# Reading the interface of a minibinder against a sigma-54 factor interaction protein

The target is a sigma-54 factor interaction domain-containing protein from Escherichia coli, possibly represented here by a single domain. The site centres on a helix with both hydrophobic and charged side chains, together with the loops nearby.

Target sequence: MVSLNIPPLRQRREDIPELFYWFASQAAQKYNRPLPDISPMLLAWLQSQSWPGNVRELKHNAERFVLGLLTHHQPVPMTQQEESGLTACIDAFEKKLIEDMLRQTEGQVSLTARLLQLPRKTLYDKLNKHQIQPQVYRPESSS

Starting binder, a helical protein of 85 residues: SNSSSSRGLARAYDNLRFFINIKRRYVDRYGLSRAREVFRELERAADRFRREAGSLNAYATAYSVVRAFYRFIRVLREELRARRS

The two are predicted to dock like this:
């Protein structure tokens, strides 16, 4: 019927904020209500849950959010889970940028740093952080 | 080659853009003036990236978004902590 073979949300936590926003937007239209702000605390809470009801449970929480039935709207200090979720998103984007540029420069780290407008030392630190090996992007004959 | 790399970058950016939009509303709603100032820098970097999408320059402007986002997260955390007390 409606059942999709979707991996558990606990295995794709980086997708939860976008899915929640999408469901909340649909619910706002359905109930003719404005879409409330989604706080960092709410995002951290959403990403920390096990979601045994998977996507259906997330949709239900988004509907409750639009109807004013969730209580996580106050400004609070960022939790470890919230920080982890936010930094994971930006870390993935950073890794993708560096990998794409290495692919285009065929593994030339100095050229990559110049084109990204980064100090070379900073780029090496990022390569270590993301466990990227530039030689993977080099042509075989370029030893 | 270029178009497939561009698609992957655009998809990765869409997740980040979603967080940027959420944070804009949060900063404004709670009057977080220090975070708002740094957030404007993030928005300007994001606008430059969007204007230069599809060029090699897009990667440098995208990286400036990364730097601005990390700075924004740090300032936001500090301001929220200061307001809790």
């Amino acid at each position: 019927m409606v059942s999709l073979n979707i991996p558990p949300l606990r295995q794709r936590r980086e997708d939860i904020p976008e899915l929640f926003y999408w469901f909340a937007s649909q619910a706002a239209q359905k109930y003719n209500r404005p879409l409330p702000d989604i706080s960092p605390m709410l995002l951290a809470w959403l990403q920390s849950q096990s979601w045994p009801g998977n996507v259906r449970e997330l949709k239900h929480n988004a509907e409750r959010f639009v109807l004013g039935l969730l209580t996580h709207h106050q400004p609070v200090p960022m939790t470890q889970q919230e920080e982890s979720g936010l930094t994971a998103c930006i870390d993935a984007f950073e890794k993708k940028l560096i990998e794409d540029m290495l692919r285009q420069t065929e593994g030339q780290v100095s050229l990559t740093a110049r084109l990204l407008q980064l100090p070379r030392k900073t780029l090496y630190d990022k390569l270590n952080k993301h466990q990227i090996q530039p030689q993977v992007y080099r042509p075989e004959s370029s030893s | 080659s270029n178009s497939s790399s561009s698609r992957g970058l655009a998809r990765a950016y869409d997740n980040l853009r979603f967080f940027i939009n959420i944070k804009r509303r949060y900063v404004d709603r709670y009057g977080l003036s220090r975070a708002r100032e740094v957030f404007r820098e993030l928005e300007r970097a994001a606008d430059r990236f969007r204007r230069e999408a599809g060029s090699l320059n897009a990667y440098a402007t995208a990286y400036s978004v990364v730097r601005a986002f990390y700075r924004f997260i740090r300032v936001l955390r500090e301001e929220l902590r200061a307001r809790r007390s």

All structures and outcomes here are computed, so each change in binding is a prediction and not a measurement. Every step edits the binder and is compared with the parent sequence, the best design up to that point.

## Step 1: Positions 29, 56 and 63

What happens with glutamine in place of Arg29, alanine in place of Leu56 and valine in place of Tyr63?

Result: The variant ranks worse and is set aside. Tyr63, in helix 4, hydrogen-bonds to the target's Glu94 and lies against Leu97 and Leu118. Valine keeps the leucine contacts and adds Leu116, but has no hydroxyl for the glutamate. Gln29 settles against the target's Pro36 and Asp37, while position 56 makes no lasting contact either way. The lost hydrogen bond is a plausible cost, though no edit is isolated.

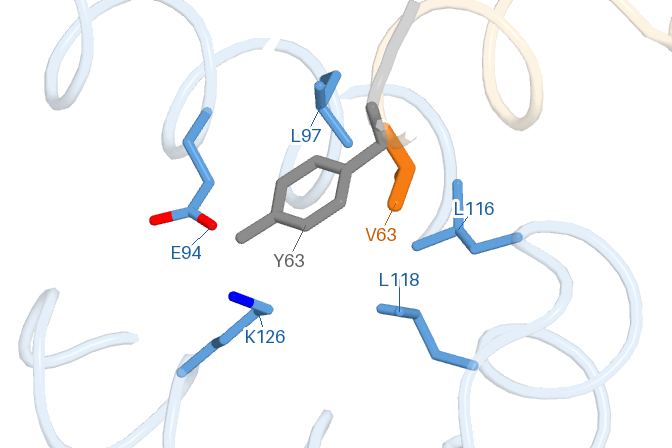
Valine (orange, new) in place of Tyr63 (gray, old), with the target's Glu94, Leu97, Leu116 and Leu118 in blue. In every panel, a dashed line is a polar contact in that particular model; the text counts only contacts that most of the models share.

## Step 2: Positions 18, 59 and 70

How does the binder fare with tyrosine in place of Phe18, phenylalanine in place of Tyr59 and valine in place of Tyr70?

Result: Computed binding goes down, and the parent sequence stays. Phe59 still covers the target's Leu97 and Met101 but cannot hydrogen-bond to Asp100 or Gln104. Val70 gives up the bonds to the target's Asp91 and Lys129 and only grazes Ile90. Tyr18 loses touch with the target's Glu18 and Tyr21. Any of these losses could contribute.

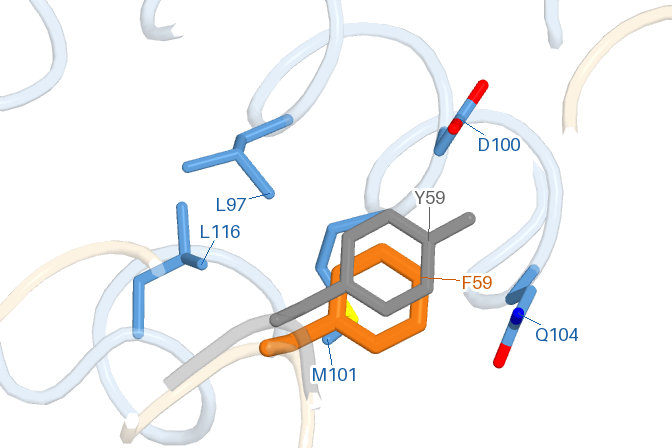
Phenylalanine in place of Tyr59, with the target's Leu97, Asp100, Met101 and Gln104.

## Step 3: Position 26

What does isoleucine in place of Tyr26 do?

Result: It comes out behind in the prediction and is dropped. In helix 2, the tyrosine only brushes the target's Asp37, and isoleucine only brushes Met78. Elsewhere, the binder's Tyr59 loses its hydrogen bond to the target's Asp100. The faint local contacts explain little.

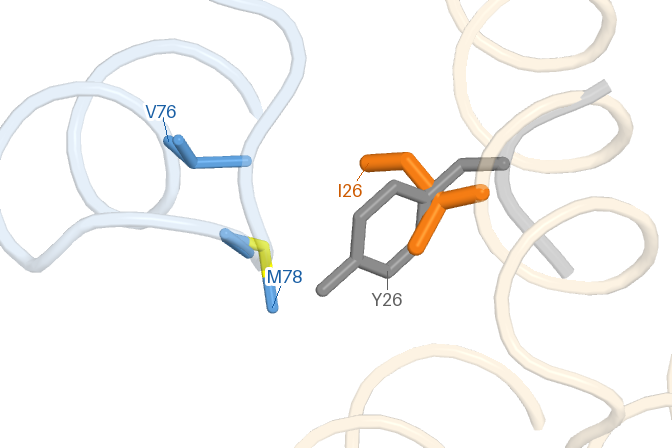
Isoleucine in place of Tyr26, with the target's Val76 and Met78.

## Step 4: Position 15

What follows from proline in place of Asn15?

Result: The design ranks better and becomes the parent sequence. Near the start of helix 2, where proline is often tolerated, asparagine hardly reaches the target's Glu18 and Cys89. Proline rests against Cys89. The binder also resettles, bringing its Phe18 onto the target's Gly85 and Leu86 and its Phe19 onto Ile90, while its Leu16 leaves Cys89 and Ile90. The closer fit at Cys89 may be what helps.

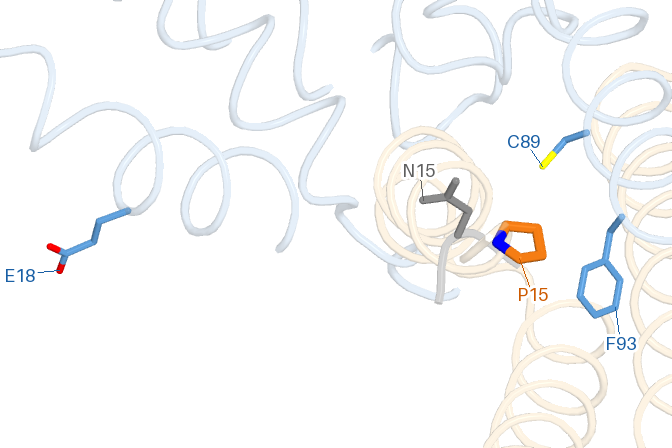
Proline in place of Asn15, with the target's Glu18, Cys89 and Phe93.

## Step 5: Position 13

How does leucine in place of Tyr13 compare?

Result: Computed binding goes down, so tyrosine stays. From the loop before helix 2, both side chains touch the target's Phe93, but the binder sits differently with leucine. A flat aromatic ring may suit Phe93 better than a branched chain does.

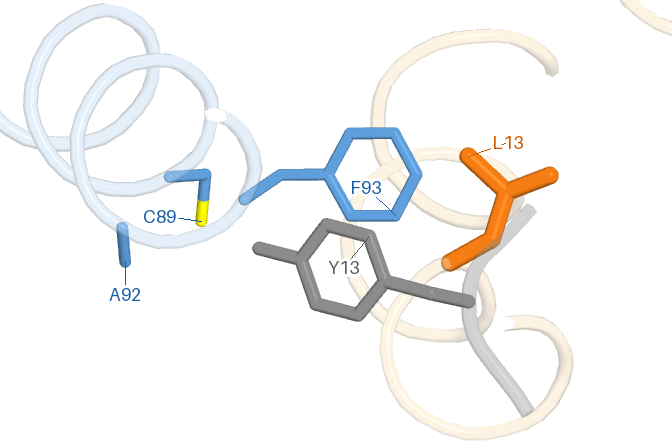
Leucine in place of Tyr13, with the target's Cys89, Ala92 and Phe93.

## Step 6: Positions 62, 83 and 84

What is the effect of glycine in place of Ala62, with alanine in place of both Arg83 and Arg84?

Result: This set comes out ahead in the prediction and is carried forward. Gly62 has less contact with the target's Leu97. At the end of helix 4, Ala83 keeps the contact with the target's Pro75, while Ala84 gives up a hydrogen bond to that residue's backbone and the contacts with Val76 and Pro77. These losses do not explain the gain. Shedding two long, charged side chains may help, but credit cannot be assigned.

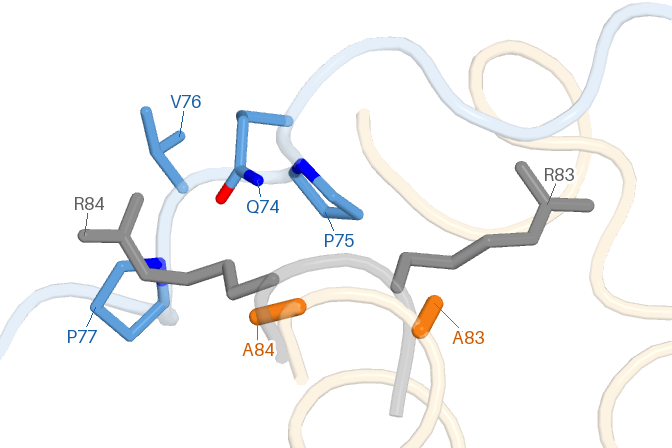
Alanine in place of Arg83 and Arg84, with the target's Gln74, Pro75, Val76 and Pro77.

## Step 7: Position 23

What changes with alanine in place of Lys23?

Result: The prediction is about level, and the edit is not kept. In the parent sequence this helix 2 lysine has no lasting partner, and alanine merely skims the target's Pro40. Although the binder moves, neither side chain appears to add much.

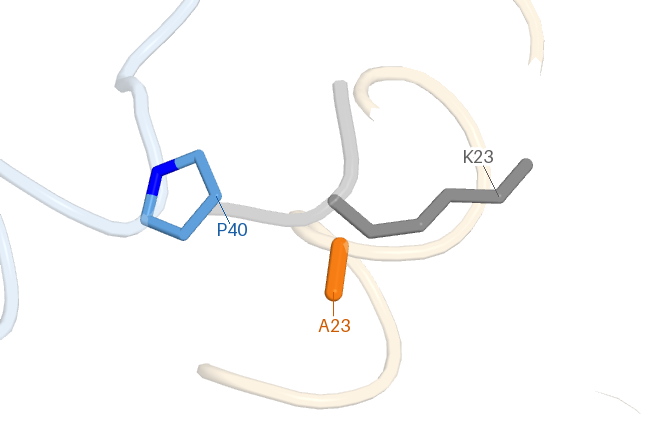
Alanine in place of Lys23, with the target's Pro40.

## Step 8: Position 76

What about isoleucine in place of Leu76?

Result: It ranks about the same, and leucine remains. Both lean from helix 4 onto the target's Met78. They match in size and hydrophobicity, and this contact seems indifferent to where the chain branches.

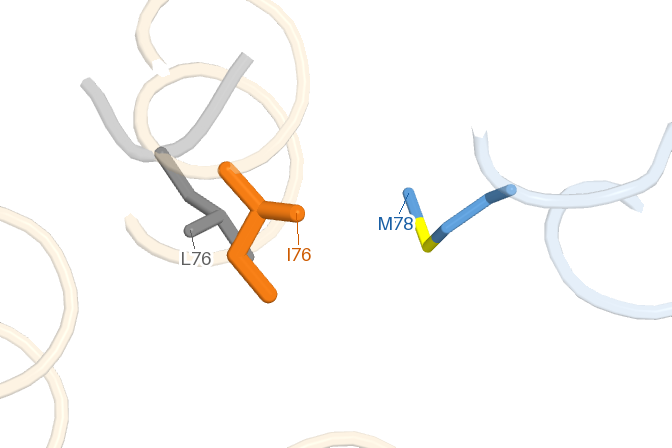
Isoleucine in place of Leu76, with the target's Met78.

## Step 9: Position 60

What comes of leucine in place of Ala60?

Result: The variant ranks far worse and is discarded. Alanine, in helix 4, nestles against the target's Gln117, whereas the larger leucine holds no contact with the target. A likely reading is that the helix passes too close to this target loop to accommodate extra bulk.

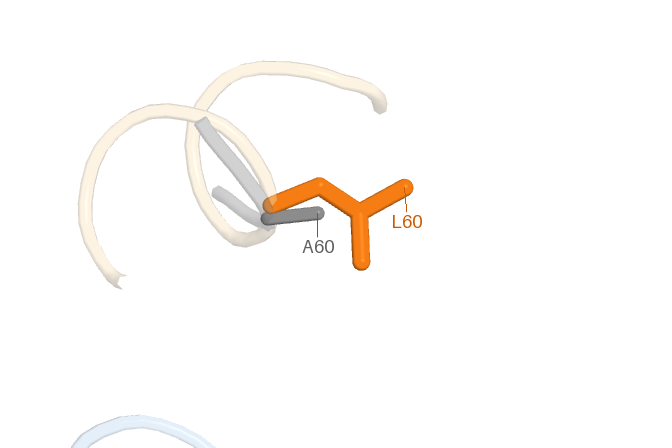
Leucine in place of Ala60, with no target residue near enough to be drawn.

## Step 10: Position 15

How does glutamine in place of Pro15 fare?

Result: Computed binding is essentially unchanged, so proline stays. Glutamine also lies against the target's Cys89. This suggests that the gain in step 4 depends less on proline's rigid ring than on reaching Cys89, which asparagine scarcely does. The binder's Phe18 and Phe19 lose the contacts gained in that step, so those appear dispensable.

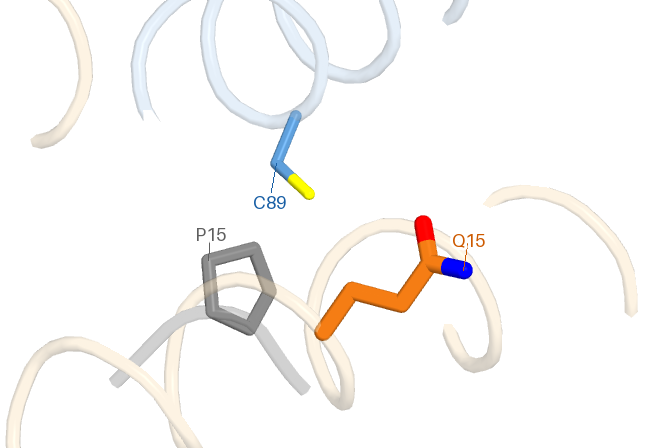
Glutamine in place of Pro15, with the target's Cys89.

## Step 11: Positions 18, 42 and 64

What happens with lysine in place of Phe18, alanine in place of Leu42 and arginine in place of Ser64?

Result: Computed binding goes up, and all three edits enter the parent sequence. Phe18 touches the target's Gly85 and Leu86, while lysine lies along Leu86 and Cys89, as its long hydrocarbon stem allows. Ser64 has no partner, but arginine reaches from helix 4 to hydrogen-bond with the target's Gln117. Position 42, in helix 3, stays off the interface. The new bond is an appealing explanation, but it is not tested alone.

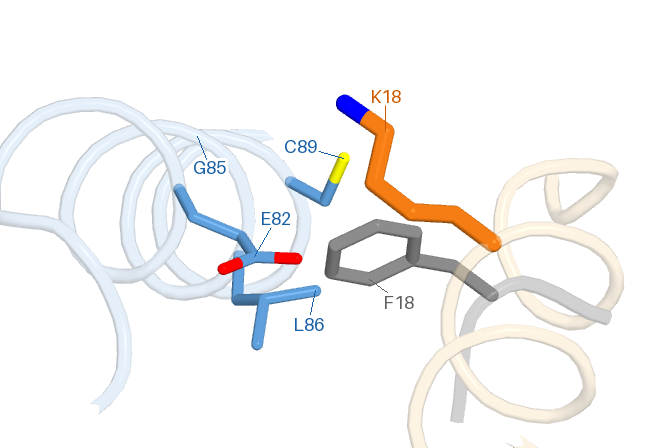
Lysine in place of Phe18, with the target's Glu82, Gly85, Leu86 and Cys89.

## Step 12: Positions 13, 60 and 69

What is the outcome with phenylalanine in place of Tyr13, isoleucine in place of Ala60 and glutamate in place of Phe69?

Result: The variant falls far behind in the prediction and is dropped. It cannot be placed reliably on the target, so its contacts are unknown. In the parent sequence, Tyr13 meets the target's Phe93, Ala60 meets Leu116 and Gln117, and Phe69 meets Ile90. Bulk at 60 echoes step 9, and a charge facing Ile90 is also suspect. The edit at 13 cannot be judged separately.

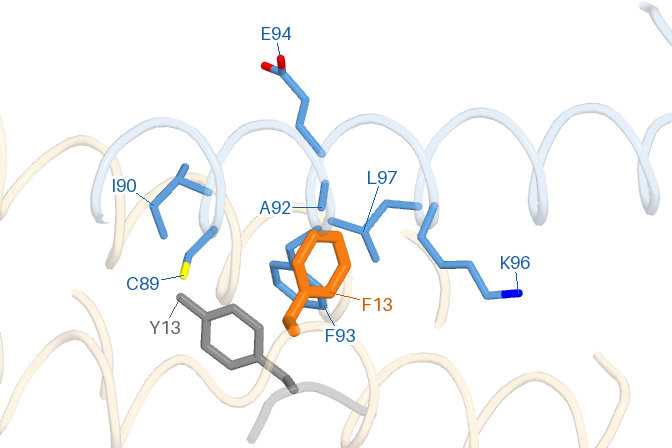
Phenylalanine in place of Tyr13, overlaid on the parent's pose, with the target's Cys89, Ile90, Phe93 and Leu97.

## Step 13: Position 2

What does arginine in place of Asn2 bring?

Result: The ranking holds about steady, and asparagine is retained. Neither residue, in the binder's N-terminal tail, makes a persistent contact with the target.

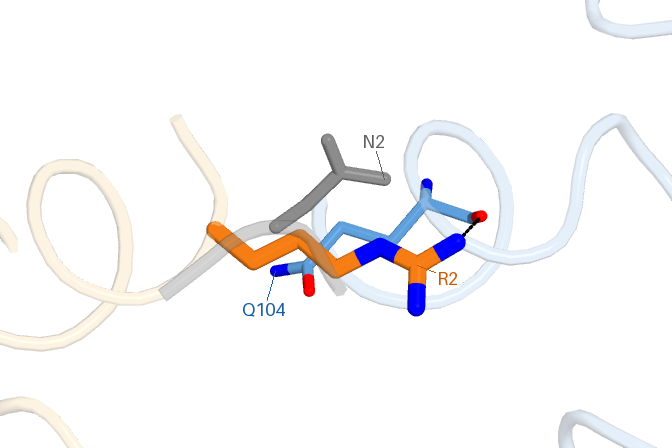
Arginine in place of Asn2, with the target's Gln104.

## Step 14: Position 2

And aspartate in place of Asn2?

Result: It comes out about even and is not adopted. Aspartate finds no partner either. With both charges tolerated, this position appears to lie outside the interface.

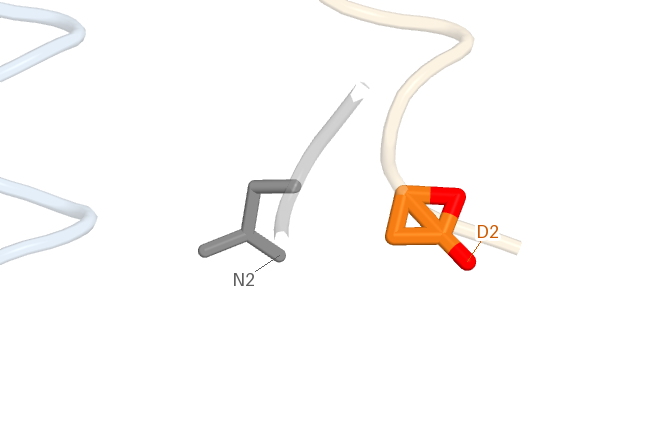
Aspartate in place of Asn2, with no target residue close enough to appear.

## Step 15: Positions 9, 77 and 83

How does the design respond to tryptophan in place of Leu9, tyrosine in place of Arg77 and tryptophan in place of Ala83?

Result: Computed binding drops sharply, and the parent sequence stands. No dependable arrangement of the complex emerges. In the parent, Leu9 of helix 1 fits against the target's Lys96 and Leu97, Arg77 forms a salt bridge with Glu83, and Ala83 touches Met41 and Pro75. Tyrosine cannot supply the positive charge, and either tryptophan may crowd its site, but these effects cannot be separated.

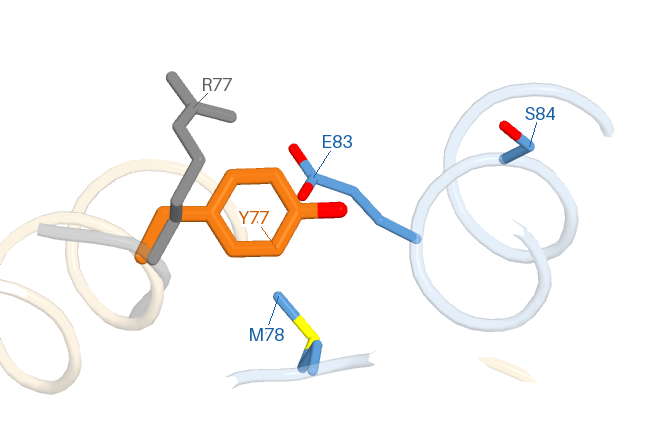
Tyrosine in place of Arg77, overlaid on the parent's pose, with the target's Met78, Glu83 and Ser84.

## Step 16: Positions 26, 56 and 60

What results from arginine in place of Tyr26, isoleucine in place of Leu56 and glycine in place of Ala60?

Result: The variant ranks worse and is not kept. In this parent sequence, Tyr26 lies against the target's Met78 and hydrogen-bonds to Glu82. Arginine makes a salt bridge with Glu82 but leaves Met78. Position 56 trades the target's Leu115 for Met101, Gly60 only grazes Leu115 to Gln117, and the binder is repositioned. Lost packing may outweigh the new charge pairing, though no single edit can be blamed.

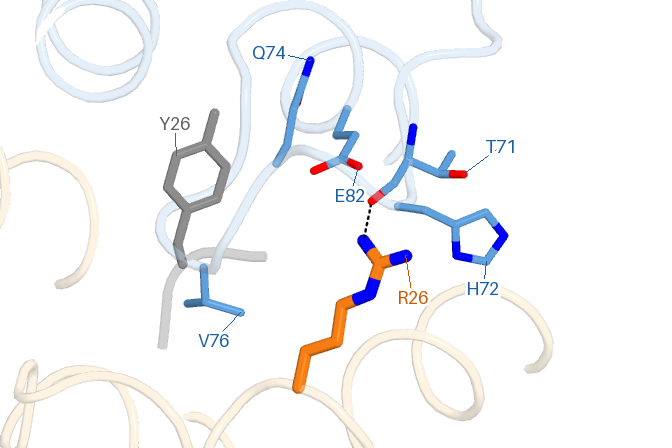
Arginine in place of Tyr26, with the target's His72, Gln74, Val76 and Glu82.

## The best design

The best design comes from step 11 and carries Pro15, Lys18, Ala42, Gly62, Arg64, Ala83 and Ala84. It ranks far better than the start, and its interface is predicted with confidence.

Final sequence: SNSSSSRGLARAYDPLRKFINIKRRYVDRYGLSRAREVFREAERAADRFRREAGSLNAYATGYRVVRAFYRFIRVLREELRAAAS

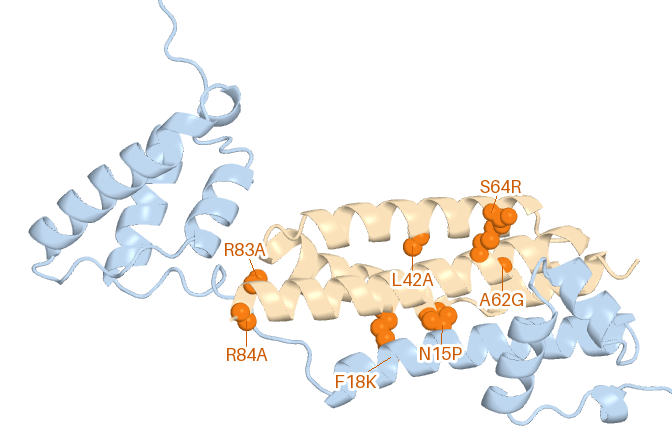
The whole final complex, with the target pale blue, the binder pale orange and the side chains that differ from the start as orange spheres.

## What the predictions favor

The modelled interface rests on a hydrophobic strip of the target: Leu86, Cys89, Ile90, Phe93 and Leu97. The binder covers it with nonpolar or aromatic side chains, including Leu9, Tyr13, Phe19, Val66, Phe69 and Ile73. Tyrosine is preferred to leucine at 13, and either proline or glutamine at 15 reaches the target's Cys89.

Along the strip's edges, the favored designs keep tyrosines that both pack and hydrogen-bond: Tyr26 to the target's Glu82, Tyr59 to Gln104, Tyr63 to Glu94, and Tyr70 to Asp91 and Lys129. The binder's Arg25 and Arg77 pair with the target's Glu82 and Glu83, and its Arg64 bonds to Gln117. Most of these roles are inferred from contacts or grouped edits.

The clearest thing to avoid is bulk at binder position 60, where alanine does best of the residues tried. With less certainty, the predictions also discourage removing the tyrosine hydroxyls, placing a charge at 69, losing the charge at 77, or putting tryptophan at 9 or 83. Positions 2 and 23 tolerate the edits tried, and 76 accepts either leucine or isoleucine.